# Substitutions in a minibinder against a FAS1-like dehydratase domain

The target was a FAS1-like dehydratase domain-containing protein from Candidatus Lokiarchaeota.

Target sequence: MEPEEVKKNADFLVKNLAGKEVQGSATVNVRYKTLVGFAKVYGITDPKYVGPEEEGIIACHAFANNFTIKALYKLLLGMKLIQDGIERPFMLNVGKLLHGGQKYDWEGCVDVKPGDKLKIFAKWGKVWVVEKNMVLFAELFVSVKNQNSELVCKPTVIVAVRPGGY

Starting minibinder sequence: SVEQALEKLKKSKNKKISSYATEILELVDKFKSQGPDSVDDMTADQLVEVAYLVKDAMVKLIMAGDDDSEDFLILFYIYLTLIELMNQ

Folding the sequences together gives this model.
């Protein structure tokens, strides 16, 4: 991709993404085996997180990484934009995207349990470019609700996209 | 550790994943020959290169609908560990 095209795309994204909702939603089905498997990879032994299914476990907080990142890839891979009257994908090359950081807000949130169907929405926050290397950074404010429309997590995610990926 | 998790993936019955694990371990070994004793000691630039390969493998599993597999859980652990190391 030519440097002029990279600059044009960066300027468009910086100007037009912030504050906009990512169209659609992603769904993540929470399965007992996935919760326990995830917790065990993190070395968690507390039965609250790794006990028998019939005794009612909950997700450890680190599990938010699992459902958030899976949902964001699903949303961003399908996302479209209108630039100069032409529809284009947001992700020109997913190989150029890297996940830069996450924060989780659990205030007012209910626990995640086996059998939950999580519905995930995202909204763009600040979008900026580091001109030295033309890496695009973007905040995403994420809302995660269960099948009863109860809030389970409010992630904030930063993604970084190298030139050629936007 | 990241290296131990990669060795486990190298033994996966999923040939795409074992191939990714082999490629990632070759890159890790290359960087360790340049100074770092482990993944924990790598520079941010080195960690980013490893993370891109791990991310590519994860995306392949997501697109295949295999994002609840043991391979995905291990890749995901590796990926988050790399991201955390880059942000230190």

All structures and binding effects described here were computed rather than measured, and it would take experiments to confirm them.

1. L80M in the binder was predicted to strengthen binding to the target greatly. On helix 4, both leucine and methionine rested against target N65, so that contact did not explain the gain. The more flexible methionine may have let the binder settle differently: its K55 gained a hydrogen bond to the backbone of target L97, although its V48 and I62 lost some packing. This candidate became the template, the design on which further substitutions were made.

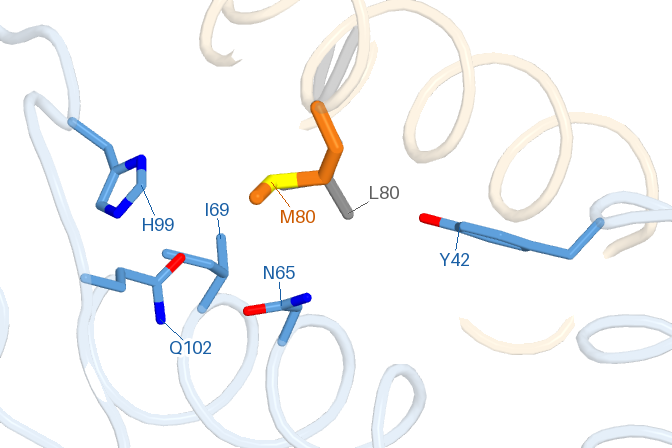
L80M, with the old side chain in gray, the new one in orange, and target Y42, N65, I69, H99 and Q102 in blue. Throughout, dashed lines are the polar contacts of just the one model drawn; the text counts only contacts that most of the models share.

2. By the model's reckoning, the Y52F/D67N variant was a far weaker binder than the template. Binder Y52, on helix 3, had lain against target K96, L98 and R162 and hydrogen-bonded to R162, while binder D67, in a loop, had formed salt bridges with target K70 and K74. The substitutions removed a hydroxyl and a negative charge together. The candidate could not be placed reliably on the target, and this result alone could not divide the blame.

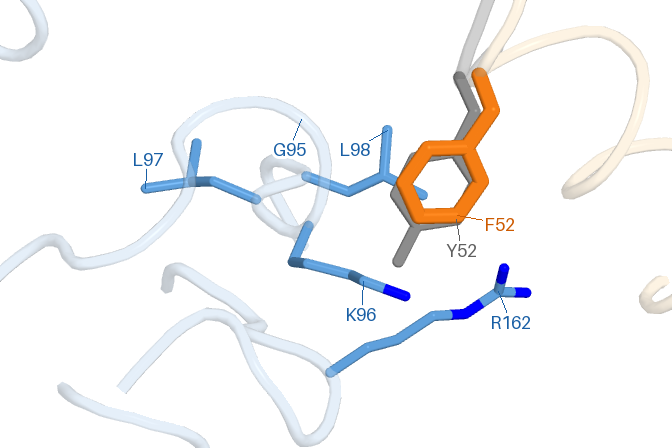
Y52F, shown with target G95, K96, L97, L98 and R162.

3. With L73Y, affinity for the target was expected to decrease. The leucine, on binder helix 4, had touched target G37 and F38, and tyrosine reached T34 and V41 as well. However, binder D67 lost its backbone hydrogen bond to target K70 and its salt bridge with K74. The bulkier ring may have widened one contact at the expense of others.

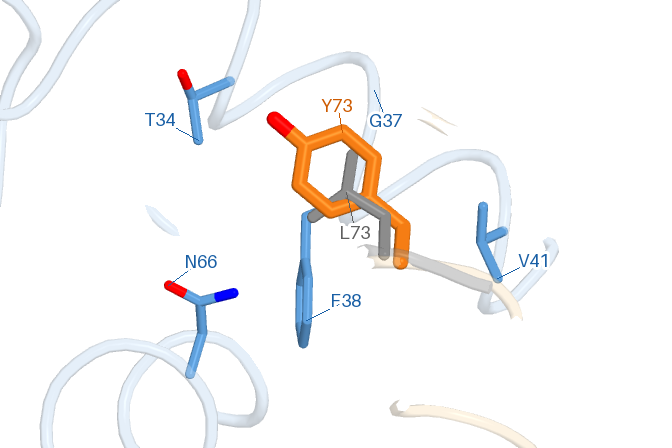
L73Y, shown with target T34, G37, F38, V41 and N66.

4. S1G/D68S in the binder strengthened predicted binding. Position 1 had no lasting contact with the target in either form. In the binder's loop, D68 had formed salt bridges with target R31 and K70 and a hydrogen bond to T34, whereas serine only grazed T34. Elsewhere, binder Y52, I62 and M80 gained packing against target L97, K70 and H99, respectively, while other contacts disappeared. This mixed exchange did not clearly explain the gain, and neither substitution could be credited alone. Both entered the template.

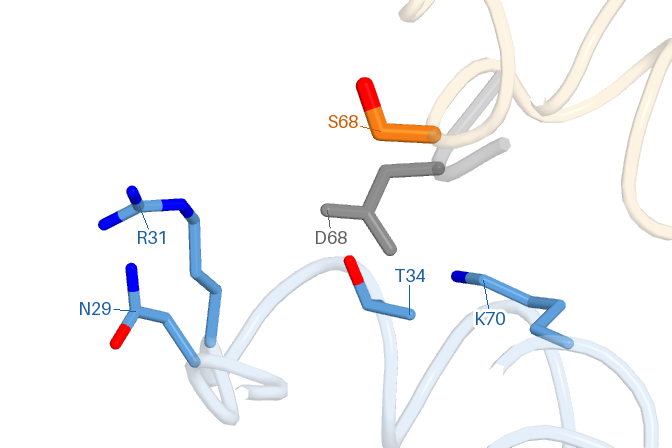
D68S, shown with target N29, R31, T34 and K70.

5. The D67N variant was modelled as a much weaker binder than the template. The loop aspartate had leaned on target K70 and formed a salt bridge with it, and with asparagine no dependable bound arrangement emerged. Because the two side chains are similar in size, the negative charge was probably what mattered. This substitution could also have been enough to account for the second candidate's loss.

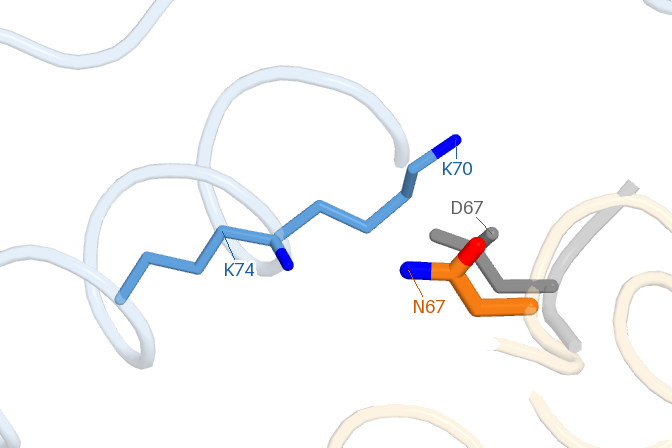
D67N, shown with target K70 and K74.

6. With K55M, affinity was predicted to fall sharply. From helix 3, binder K55 had touched target Y73 and L98 and hydrogen-bonded to the backbone of V94 and L97. Methionine offers a long nonpolar chain but cannot donate hydrogen bonds to backbone carbonyls. That missing chemistry may be why the model found no convincing complex.

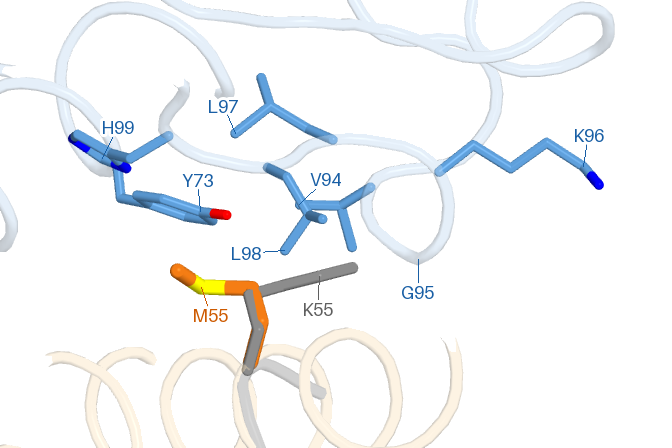
K55M, shown with target Y73 and the stretch from V94 to H99.

7. F72M in the binder greatly weakened computed binding. The phenylalanine, on helix 4, had only brushed target N66 and K70, and methionine held no consistent contact. Packing also shifted elsewhere, with binder K55 and I83 losing target L98 while binder V48 gained it. So light a direct contact hardly explained so large a loss, though the ring may have helped hold the binder's helices in position.

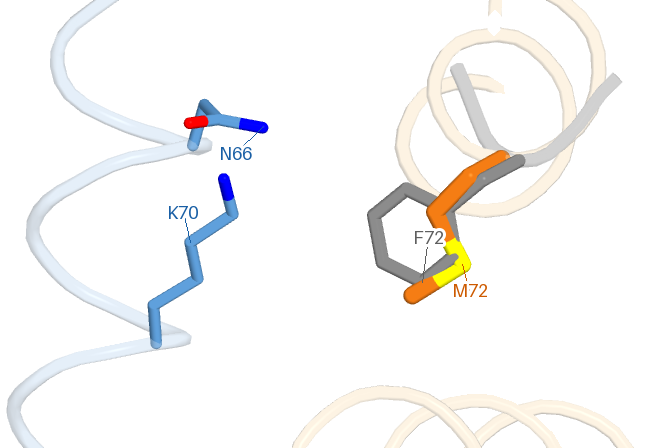
F72M, shown with target N66 and K70.

8. In the model's estimate, the F72Y/F76M variant bound less well than the template. Tyrosine at binder position 72 kept the glancing contact with target N66 and K70. One turn along helix 4, F76 had nestled against target F38, N65, N66 and I69, of which methionine retained only F38 and I69. Losing the asparagine contacts may have hurt, but so may the added hydroxyl at position 72.

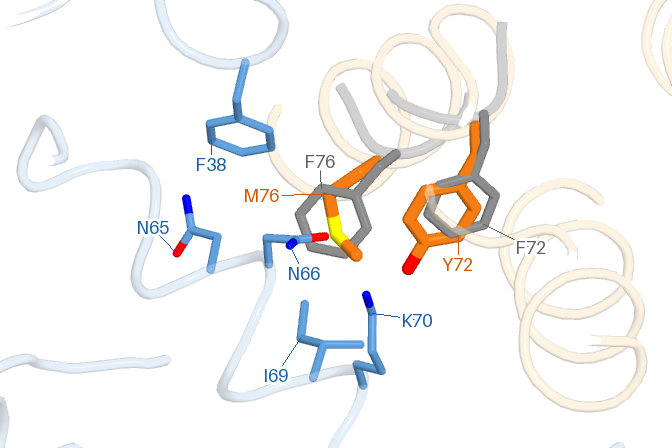
F72Y/F76M, shown with target F38, N65, N66, I69 and K70.

9. With V48L, the expected affinity went down. The valine, on binder helix 3, had lightly touched target L98 and R162, and leucine skimmed only L98. Nearby, binder E49 lost its salt bridge with target R162, and binder Y52 lost its contact with target G95 and its hydrogen bond to the K96 backbone. The longer side chain plausibly nudged these neighbors out of place.

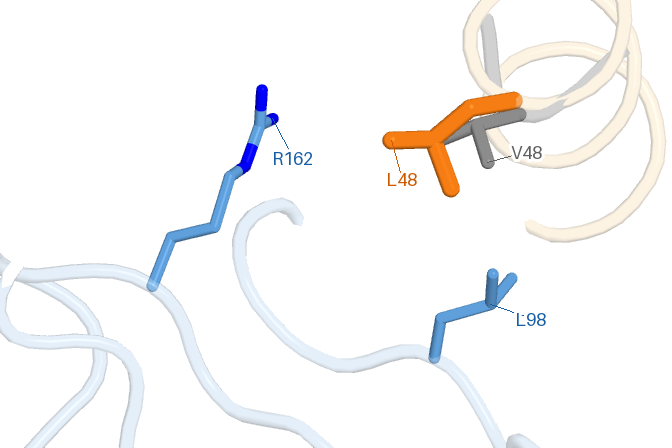
V48L, shown with target L98 and R162.

10. L73V/I83T in the binder was predicted to weaken binding severely. Both positions lay on helix 4. Valine at 73 kept target F38 but exchanged G37 for V41, and the smaller, more polar threonine at 83 kept target H99 but let go of L98. Poorer nonpolar coverage was a possible cause, although the two effects could not be separated.

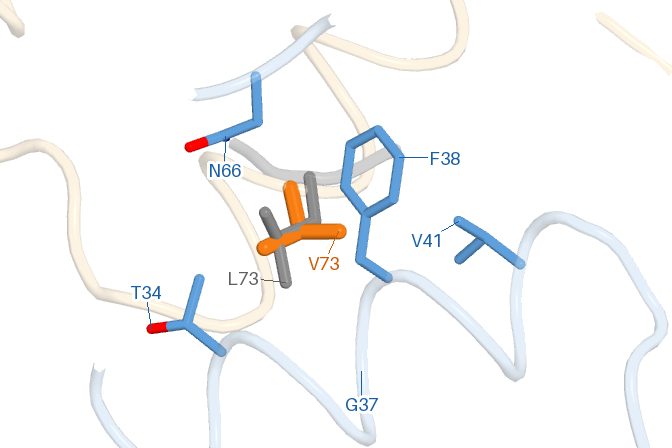
L73V, shown with target T34, G37, F38, V41 and N66.

11. By the model's reckoning, the Y77I/Y79V variant was a weaker binder than the template. On helix 4, isoleucine at 77 preserved the contacts with target V41 and Y42 and added F38. Binder Y79 had lain against target L98 and H99 and hydrogen-bonded to H99, whereas valine scarcely reached H99. The contacts pointed to the lost reach and hydroxyl at 79, but neither substitution was tested alone.

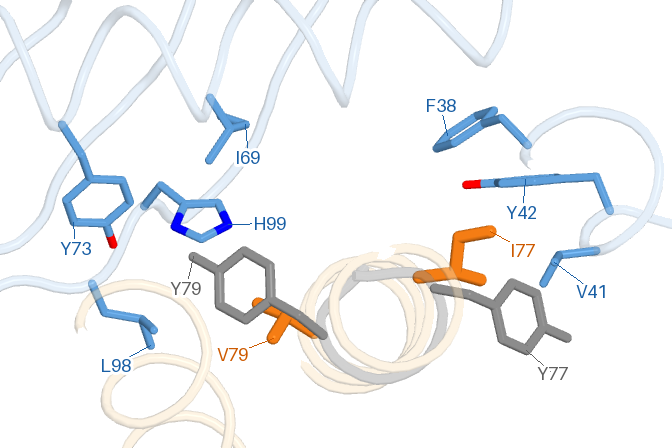
Y77I/Y79V, shown with target residues including F38, V41, Y42, L98 and H99.

12. With M63D, affinity was expected to drop steeply. The methionine, on binder helix 3, had made a hydrophobic contact with target L77, and the aspartate candidate had no trustworthy placement. A short, charged side chain is costly to bury against leucine, which probably explained why an acid fared poorly here despite suiting nearby binder position 67.

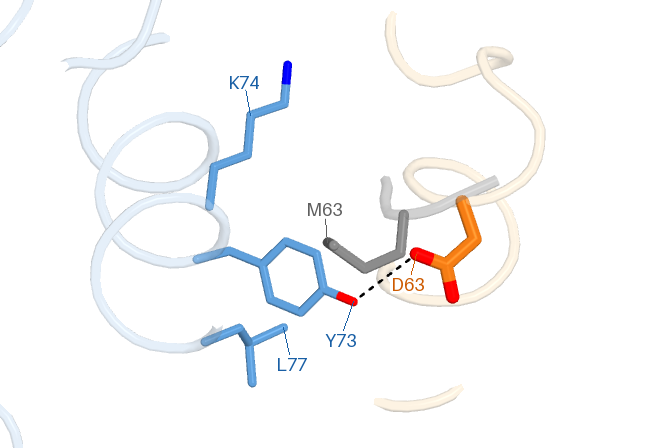
M63D, shown with target Y73, K74 and L77.

13. D56H in the binder weakened modelled binding by a wide margin. The aspartate, on helix 3, had sat at the fringe of target V94 and G95, and histidine made no persistent contact. Binder K55 lost its packing against target L98, as did binder D67 against target K70. These modest changes left the size of the loss unexplained, though the acid may have supported the binder's own structure or charge balance.

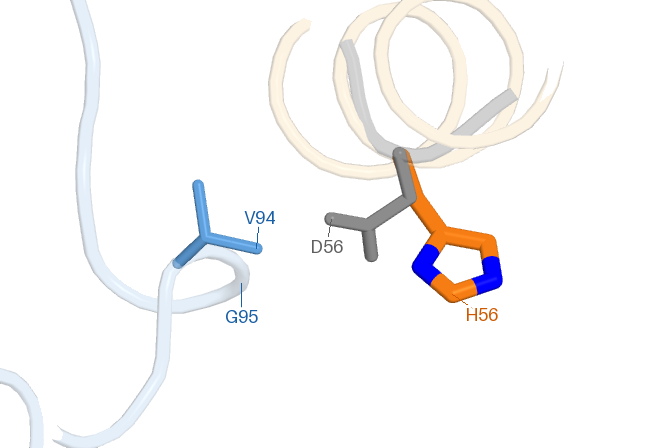
D56H, shown with target V94 and G95.

14. The K55I/M63W variant was computed to bind far more weakly than the template, and its position on the target was uncertain. On helix 3, isoleucine removed the amino group that had bonded to the backbone of target V94 and L97, while tryptophan put a bulky ring where methionine had met target L77. Given the K55M result, losing the lysine may have sufficed, so the tryptophan's effect remained unknown.

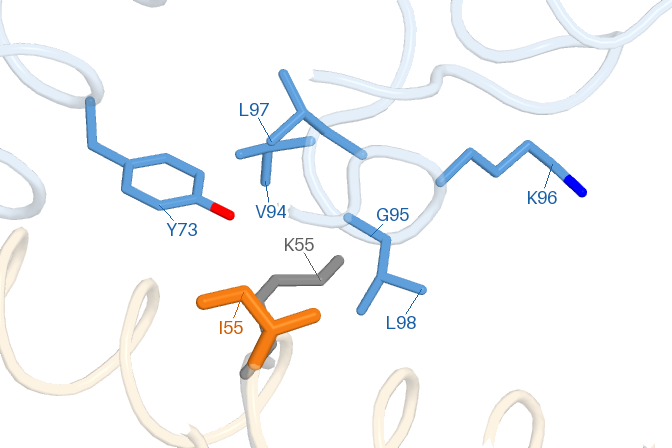
K55I, shown with target Y73 and the stretch from V94 to L98.

15. With I62L, predicted affinity decreased. From binder helix 3, both side chains rested against target K70 and K74, so the contacts offered no explanation. The two residues differ in where they branch, and isoleucine may simply have fitted the nonpolar stems of those lysines more closely.

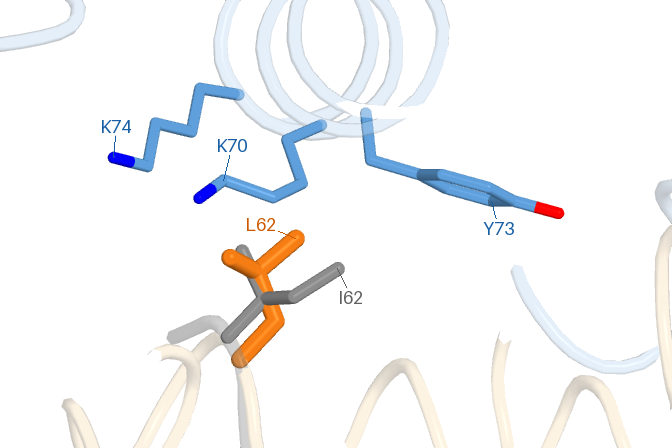
I62L, shown with target K70, Y73 and K74.

16. S68D/F76V in the binder was predicted to strengthen binding. The restored loop aspartate again formed salt bridges with target R31 and K70. On helix 4, valine gave up target N66 but kept F38, I69 and, unlike the earlier methionine, N65. Binder Y52 also regained its hydrogen bond to target R162 while losing some packing. Charge pairing and a compact side chain may each have helped, but neither was isolated, and the fourth candidate had improved while losing this same aspartate. Both substitutions were kept.

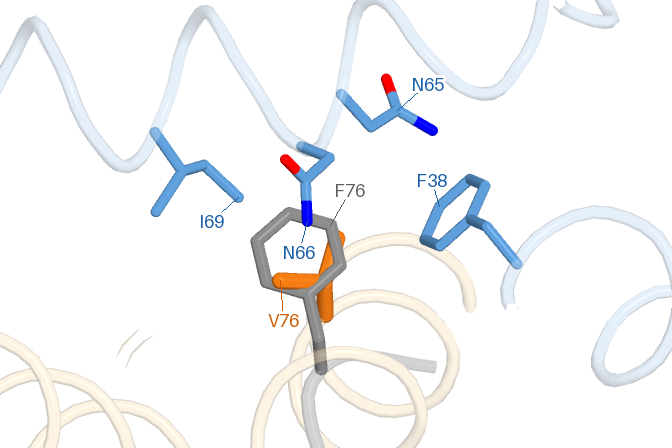
F76V, shown with target F38, N65, N66 and I69.

That last candidate was the best overall, with a confidently modelled interface and far stronger predicted binding than the starting design. Because position 68 had returned to aspartate, its net substitutions were S1G/F76V/L80M.

Final sequence: GVEQALEKLKKSKNKKISSYATEILELVDKFKSQGPDSVDDMTADQLVEVAYLVKDAMVKLIMAGDDDSEDFLILVYIYMTLIELMNQ

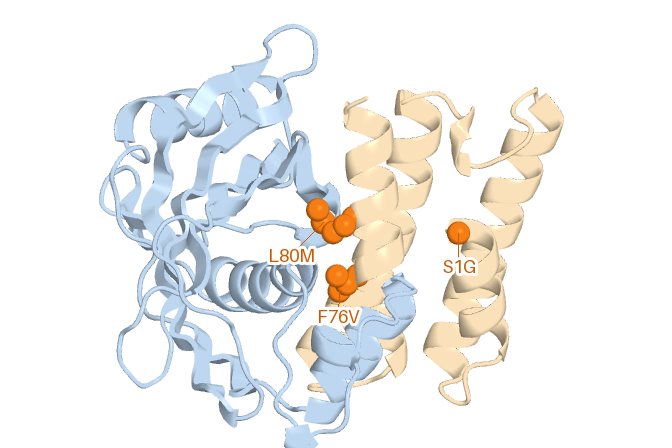
The final complex, with the target in pale blue, the binder in pale orange, and side chains that differ from the start as orange spheres.

Taken together, the predictions favored a binder that met this target with helices 3 and 4 and the acidic loop between them. The clearest polar preferences were lysine at 55, donating hydrogen bonds to the target backbone around V94 to L97, and aspartate at 67, facing target K70 and K74. Aspartate at 68 paired with target R31 and K70, although serine also appeared in an improved design. On helix 3, the favored binder kept valine at 48, isoleucine at 62 and methionine at 63. Its Y52 combined packing against target L98 with hydrogen bonds to target K96 and R162, though that tyrosine was never varied alone.

On helix 4, the predictions favored methionine over leucine at 80, beside target N65, the only gain traced to a single substitution. They accepted valine at 76 in the company of D68. The best design also kept leucine at 73 against target G37 and F38, tyrosine at 77 against target V41 and Y42, and tyrosine at 79 and isoleucine at 83 beside target H99, though the evidence for the last three came from paired substitutions.

The predictions argued against neutralizing binder K55 or D67, placing an acid at 63, or adding bulk as in V48L and L73Y. They also discouraged treating binder D56 and F72 as free to change, since replacing either was very costly despite how lightly they touched the target.